# Minibinder variants against a Bacteroidota sigma-70 factor

The target was a sigma-70 family RNA polymerase sigma factor from Bacteroidota.

Target sequence: MTTDLIRQFNRGHQAAFTTIYDCYQPAIFYFVKKFIPDTAEAEDITAETFIKLWKRRENFDNERSIASFLHITARNASIDWLRSEKKEVHNRQNLIYLLSQDQYTEFQEDIKGEVLRLIKMEIDRLPLKTKQVLLMSYVEGKSNEEIAQLLNIRNQSVRNHKARALNLIRLAIIKNKWLITVMVIL

Starting binder: EPPPLSKEERNRLEDALVYYVPRFLNLEEIAEESGDEEVEEEVEPILEVIVKIAFRLIRSEDQ

This is the structural model for those sequences.
């Protein structure tokens, strides 16, 4: 996020707000959804958080202040919701957890977890043989020729499995460019 | 079966992931914009490191 973008946002340019929203909305929604399983309610809390950001748009000097505001505001809204719904055991446990955690440490751990979740999701979607090839290569350290012999397939097929898997993971990471924005400011 | 990761080992791998993912995305963008084959060649090794780190972390959690 550039200094120019922040200045445009301060001045009320809607395109600047849209860019900030697209950058941060997935991370904020993921954070809220962790404690509020109801998707519609998590969406509402996330949307309200960005409305509050817009209302205070003139008050932000840098990207870090925007990210901090979004996280703190979303956390507080989640706490308020959980307090009103604490009759359920799950909601009480989430409330206790949120109140006991350092705001920045929890947010940082959530972003690291989201990176792993995205990669795990793509790995879990891979065909069984492709997962076996990756496991043998990257965890067990076996050569392509060793893998080919163990699985009774051609060496070219081993290379094809690896290339397909890497490309799918590459595309998943690129699709979620918000990870860069969040990681840089944290 | 490999031994479980220590807390320090896990933290180091998670920090490495946080280091490499933004660098991968930055190089990918530069490669796409420039068409520079040298930059393109640098992208894949970084992606492989990311995948290796992720496999280490995922496997230690799923066992």
């Amino acid at each position: 996020m550039t200094t120019d973008l922040i200045r445009q946002f301060n001045r009320g340019h809607q395109a600047a707000f849209t860019t900030i929203y697209d950058c941060y909305q997935p991370a904020i929604f993921y954070f809220v959804k962790k404690f509020i399983p109801d998707t519609a309610e998590a969406e509402d809390i996330t949307a309200e958080t960005f409305i509050k950001l817009w209302k205070r748009r003139e008050n932000f000097d840098n990207e870090r202040s925007i990210a901090s505001f979004l996280h703190i505001t979303a956390r507080n809204a989640s706490i308020d919701w959980l307090r009103s719904e604490k009759k359920e055991v799950h909601n009480r446990q989430n409330l206790i957890y949120l109140l006991s955690q350092d705001q920045y440490t929890e947010f940082q751990e959530d972003i690291k977890g989201e990176v792993l979740r995205l990669i795990k999701m793509e790995i879990d979607r891979l065909p069984l043989k492709t997962k076996q090839v990756l496991l043998m290569s990257y965890v067990e350290g076996k050569s392509n020729e060793e893998i080919a012999q163990l699985l009774n397939i051609r060496n070219q097929s081993v290379r094809n499995h690896k290339a397909r898997a890497l490309n799918l993971i590459r595309l998943a990471i690129i699709k979620n460019k918000w990870l860069i924005t969040v990681m840089v400011i944290l | 079966e490999p031994p479980p990761l220590s807390k320090e080992e896990r933290n180091r791998l998670e920090d490495a992931l946080v280091y490499y993912v933004p660098r991968f995305l930055n190089l990918e963008e530069i490669a796409e914009e420039s068409g520079d084959e040298e930059v393109e060649e640098e992208v894949e090794p970084i992606l492989e490191v990311i995948v290796k780190i992720a496999f280490r972390l995922i496997r230690s959690e799923d066992q």

All structures and outcomes here were predicted by computation, and none was measured.

## E48N/L57F/E61H

E48N/L57F/E61H was predicted to bind more weakly than the starting design, which remained the running best. Binder Asn48 met target Tyr138 instead of Leu166. Binder Phe57 kept the contact with target Leu116, while His61 lost a faint one. The pose shifted and binder Glu28 lost its salt bridge to target Arg170, a possible source of the penalty.

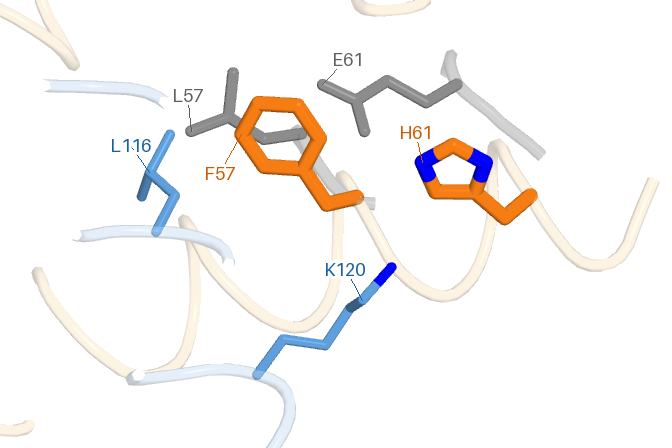
L57F/E61H near target Leu116 and Lys120, with the old binder laid onto the new pose, old side chains gray, new ones orange and target residues blue. Throughout, dashed lines are the polar contacts of just the one model drawn; the text counts only contacts that most of the models share.

## K7P/P22M/D62E

K7P/P22M/D62E was computed to be favorable and became the running best. Binder Pro22 had rested against target Met183, whereas Met22 reached target Thr181 and Val184. Methionine offers a longer nonpolar side chain and suits a helix better than proline, which may have helped. The other changes made no lasting target contact but were not tested separately.

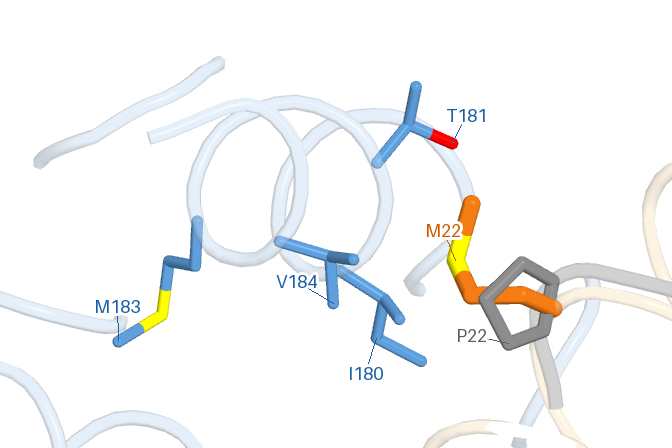
P22M beside target Ile180, Thr181, Met183 and Val184.

## D15E/L25I/E44M/A54E

D15E/L25I/E44M/A54E was strongly disfavored by the calculation and was dropped. Binder Glu54 placed a charge against the nonpolar target residues Ile119 and Ile123, probably at a high cost in lost hydration. Binder position 15 also gave up its salt bridge to target Lys112. The binder's Ile25 and Met44 kept their predecessors' partners.

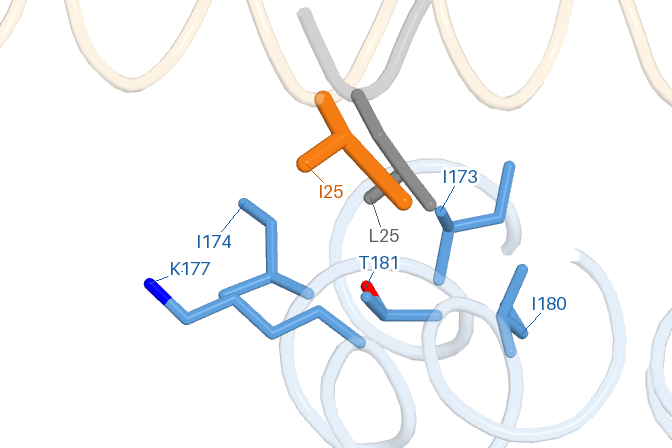
L25I among target Ile173, Lys177 and Ile180.

## E14I/E29D/E48R

E14I/E29D/E48R was predicted to weaken binding and was not kept. Binder Ile14 still touched target Lys112, and Asp29 still paired with target Lys177. Binder Arg48 retained target Tyr138 but lost Leu166. These small differences did not clearly explain the result.

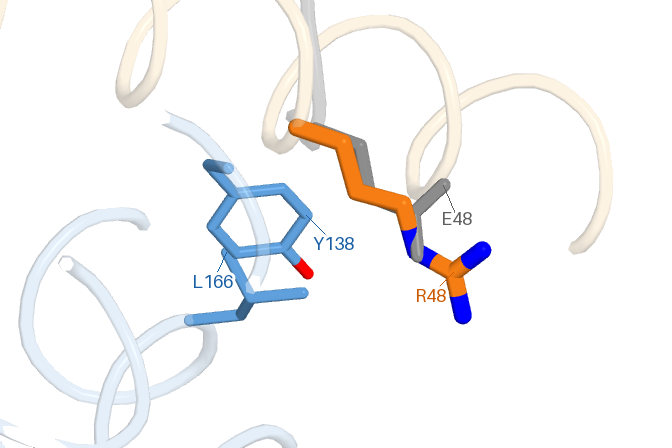
E48R next to target Tyr138 and Leu166.

## V18L/F24L

V18L/F24L was predicted to bind more tightly and was carried forward. Binder Leu18 kept target Lys112 but lost Val184. Binder Phe24 had spanned target Arg170, Ile173 and Ile174, of which leucine touched only Ile173. On the binder's second helix, however, Val43 gained target Arg170, Leu47 gained target Leu166, and Glu48 hydrogen-bonded to target Tyr138. Removing the bulky ring may have let that helix settle better.

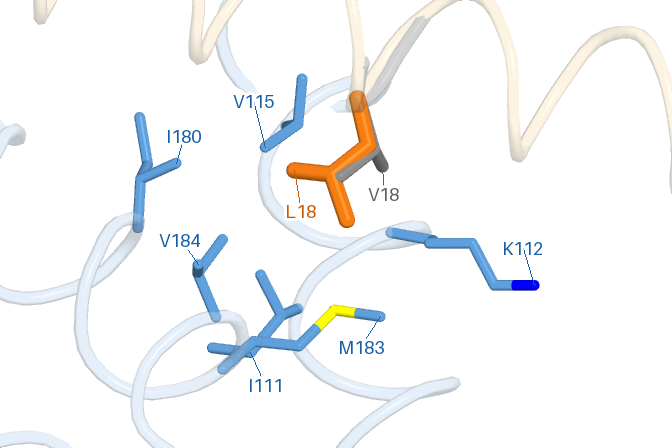
V18L near target Ile111, Lys112 and Val184.

## E48M/I50E/K52R

E48M/I50E/K52R was computed to be highly unfavorable and was discarded. The binder could not be placed reliably, so its new contacts were unknown. Judging from the earlier pose, E48M removed the hydrogen bond to target Tyr138, and I50E put a carboxylate where isoleucine had covered target Ile173. Either could have disrupted the interface.

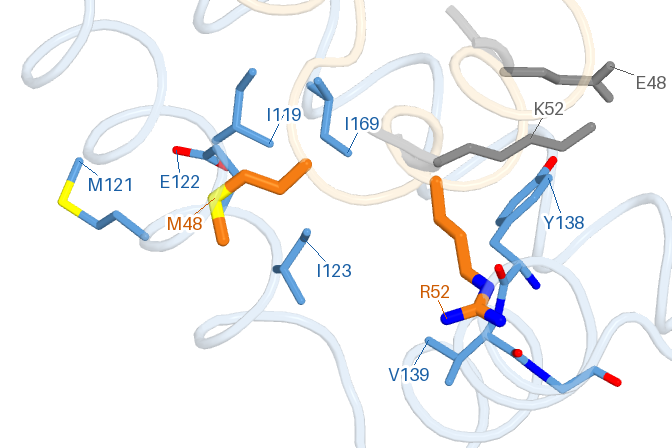
E48M/K52R near target Tyr138 and Val139, with the variant laid onto the earlier design's pose.

## L17M/R59L

L17M/R59L left predicted binding about the same, and the running best stood. Binder Met17 held target Val115 and Leu116 but no longer reached Ile119. Binder Leu59 lay against target Val139 as arginine had, suggesting that this contact did not need a charge.

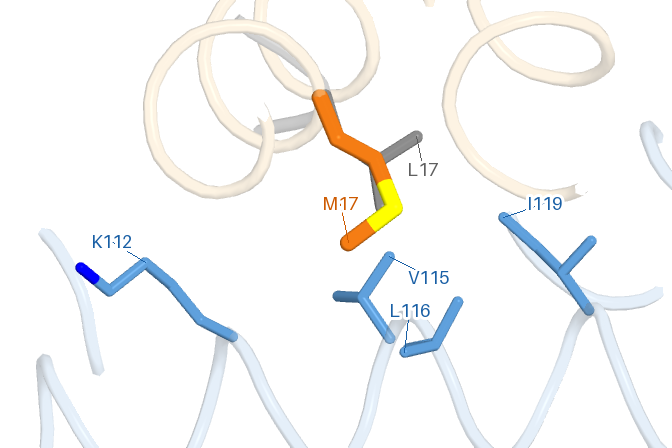
L17M beside target Val115, Leu116 and Ile119.

## N11K/L25I/F55L/S60D

N11K/L25I/F55L/S60D was favored by the calculation and became the running best. Binder Leu55 occupied phenylalanine's site among target Ile123, Leu134, Leu135 and Val139, and binder Ile25 also kept the old partners. Binder Leu18 gained target Ile111 and binder Val51 gained target Leu134, so the reshaped side chains perhaps allowed a closer fit. Binder Asp60 stayed clear of the target. Lys11 traded a hydrogen bond to target Lys112 for a like-charge approach, so it may simply have been carried along.

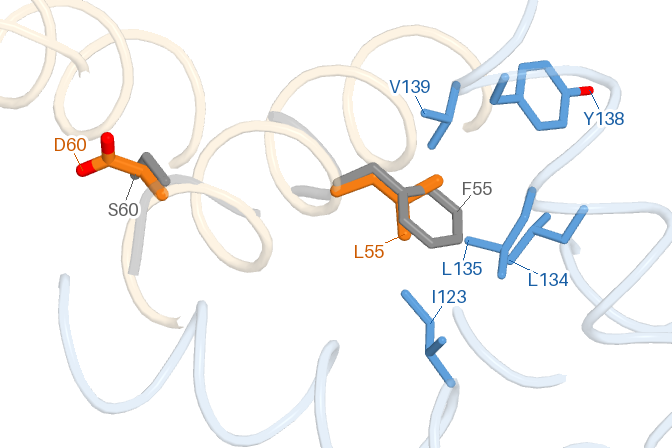
F55L/S60D with target Ile123, Leu134, Leu135 and Val139.

## E28S/K52R/R59I

E28S/K52R/R59I was computed to be roughly neutral and was not adopted. Binder Ser28 lost the salt bridge to target Arg170, Arg52 only grazed target Tyr138, and Ile59 maintained contact with target Val139. Binder Glu44 gained target Leu166, which may have offset the losses.

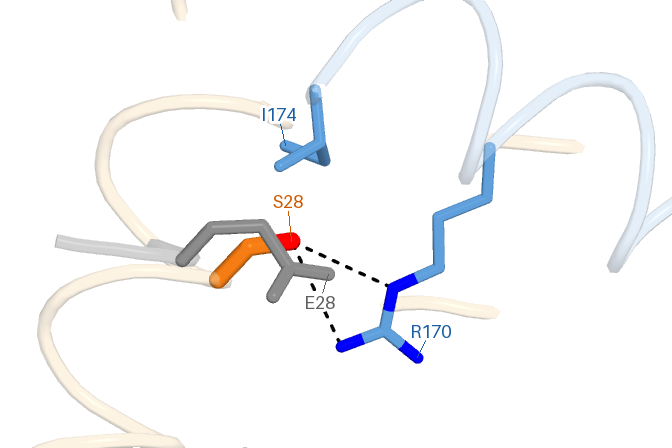
E28S near target Arg170 and Ile174.

## E28S/K52R

E28S/K52R made no appreciable difference to predicted binding, leaving the running best in place. Here binder Ser28 replaced the salt bridge to target Arg170 with a hydrogen bond, and Arg52 stayed against target Tyr138. The similar outcomes with and without R59I suggested that this change mattered little.

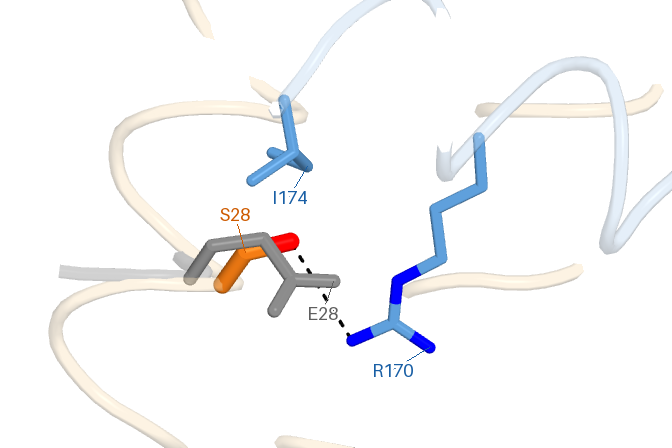
E28S alongside target Arg170 and Ile174.

## L24F/E44D/K52R

L24F/E44D/K52R was predicted to bind more weakly and was set aside. The restored binder Phe24 regained target Arg170 and Ile174, but binder Val43 lost Arg170. Binder Asp44 lost a marginal contact with target Leu166, while Arg52 kept target Tyr138. Together with V18L/F24L, this pointed to a preference for leucine at binder position 24, although neither variant isolated it.

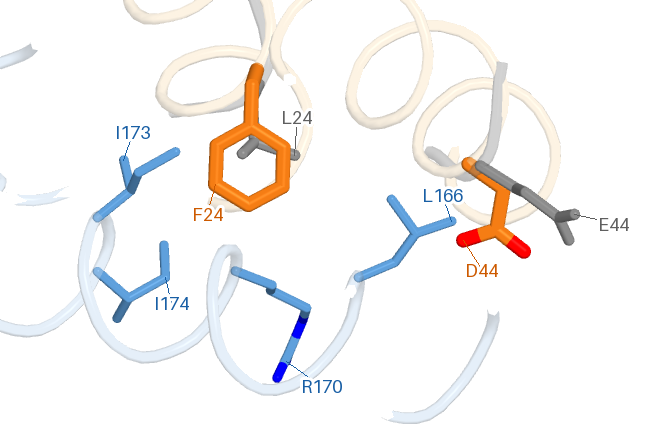
L24F/E44D with target Leu166, Arg170, Ile173 and Ile174.

## L18Y/I25H/E28R

L18Y/I25H/E28R was predicted to weaken binding greatly and was rejected. The more polar binder His25 lost target Ile173 and Lys177, and Arg28 could not form glutamate's salt bridge with target Arg170. Binder Tyr18 spread across target Gln108, Ile111, Lys112 and Leu186, while binder Val21 left target Ile173 and Ile180. The first helix appeared to have lost part of its hydrophobic seating.

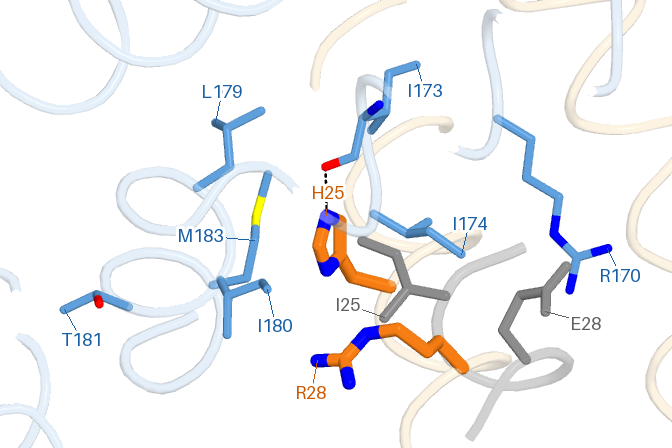
I25H/E28R near target Arg170, Ile174, Ile180 and Met183.

## M22V/E29D/E44F

M22V/E29D/E44F was neither favored nor disfavored by the calculation and was not retained. Binder Val22 kept target Val184 but lost Thr181, which binder Ile25 picked up. Binder Asp29 formed a salt bridge with target Lys177, and Phe44 found no stable partner. Small gains and losses may have cancelled.

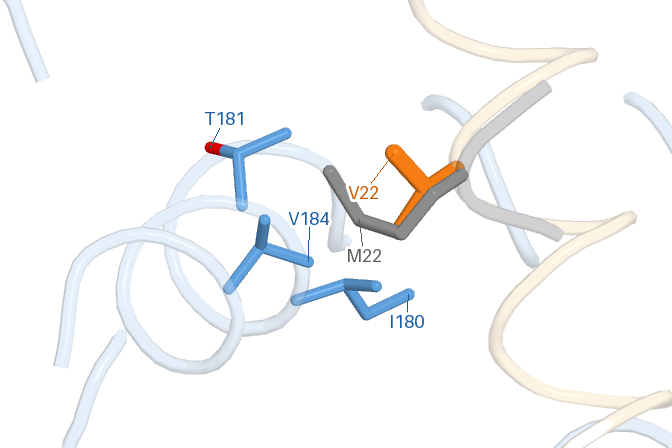
M22V beside target Ile180, Thr181 and Val184.

## E14Y/E29Y/A54F

E14Y/E29Y/A54F was computed to be very unfavorable and was dropped. Binder Tyr14 lay against target Lys112 and Leu116, and Tyr29 against target Lys177. Binder Ala54 had touched only target Ile119, whereas phenylalanine also reached Leu116, Lys120 and Ile123. The neighboring binder Leu55 lost target Ile123 and Leu134, suggesting that the ring made its contacts at the expense of the surrounding fit.

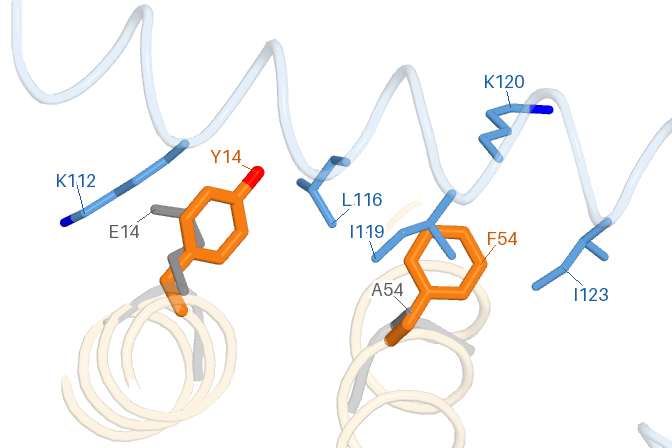
A54F/E14Y with target Lys112, Leu116, Ile119 and Ile123.

## E14M/L18V/K52R

E14M/L18V/K52R was predicted to bind about as tightly as the running best and did not replace it. Binder Met14 extended a faint contact with target Lys112 into packing against both Lys112 and Leu116. Binder Val18 exchanged target Ile111 and Val184 for Lys112 and Met183, and Arg52 kept target Tyr138. This region seemed to accept more than one nonpolar arrangement.

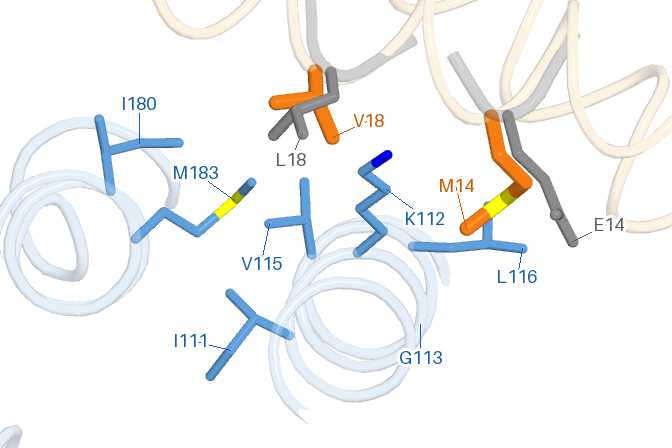
L18V/E14M near target Ile111, Lys112, Leu116 and Met183.

## R10Y/I58V

R10Y/I58V was disfavored by the calculation and was not kept. Binder position 10 only brushed target Leu116 with either side chain. Binder Ile58 had bridged target Leu116 and Lys120, but the shorter valine reached only Lys120, a plausible cause of the decline.

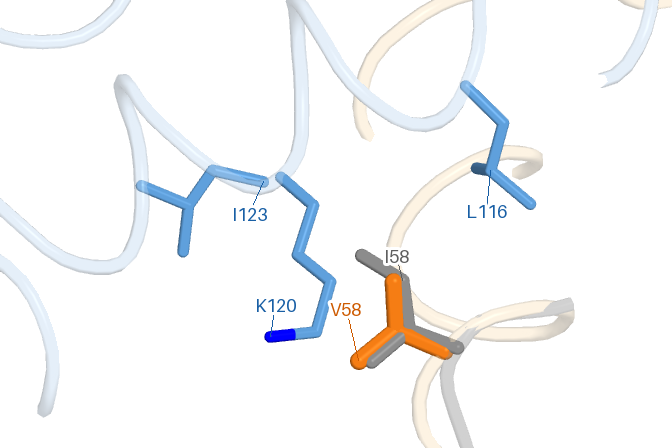
I58V beside target Leu116, Lys120 and Ile123.

## V21I/E28D/A54L

V21I/E28D/A54L was predicted to weaken binding, so the running best stood. Binder Asp28 preserved the salt bridge to target Arg170, and Leu54 added target Ile123. However, binder Ile21 and Leu17 both lost target Val115, and binder Leu18 lost target Ile111 and Val184. The extra bulk may have propped the surfaces apart.

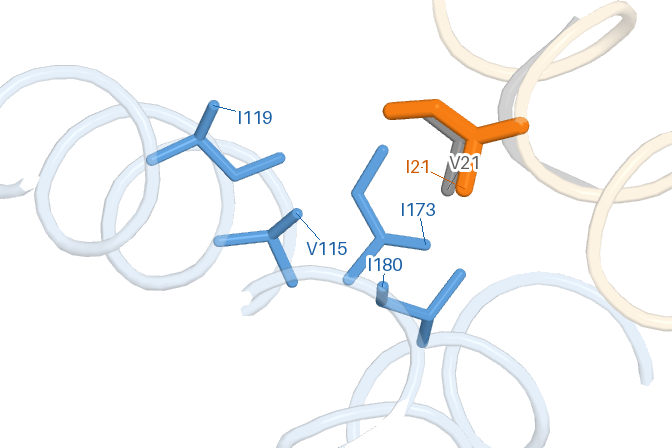
V21I among target Val115, Ile119, Ile173 and Ile180.

## The final design

The best design carried K7P/N11K/V18L/P22M/F24L/L25I/F55L/S60D/D62E. It was predicted to bind far more tightly than the start, and its interface was modelled with confidence.

Final binder: EPPPLSPEERKRLEDALLYYVMRLINLEEIAEESGDEEVEEEVEPILEVIVKIALRLIRDEEQ

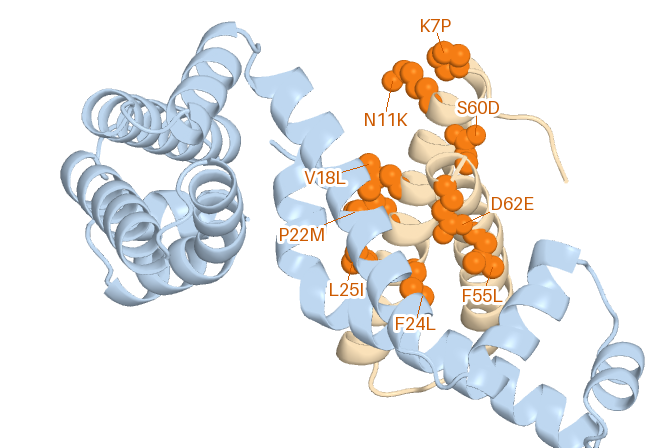
The final complex, with the target pale blue, the binder pale orange and side chains that differ from the start as orange spheres.

## What the predictions favored

The predictions favored an aliphatic face across both binder helices. On the first, Leu17, Leu18, Val21, Met22, Leu24 and Ile25 covered the target surface around Val115, Ile173, Ile180 and Val184. On the second, Leu47, Ile50, Val51, Ala54, Leu55, Leu57 and Ile58 ran from target Leu166 and Ile173 across Leu134 to Leu116.

Polar binder residues complemented that face: Asp15 paired with target Lys112, Glu28 and Glu40 with target Arg170, Glu32 with target Lys177, and Glu48 with target Tyr138. The binder tolerated serine at 28, arginine at 52 and aliphatic residues at 59.

Because changes came in groups, single-site preferences remained inferences. They pointed to alanine at binder position 54, leucine over phenylalanine at 24 and perhaps 55, and isoleucine over valine at 58. The features to avoid were charged or polar side chains at 25, 50 and 54, and bulk that added contacts of its own while displacing those of its neighbors.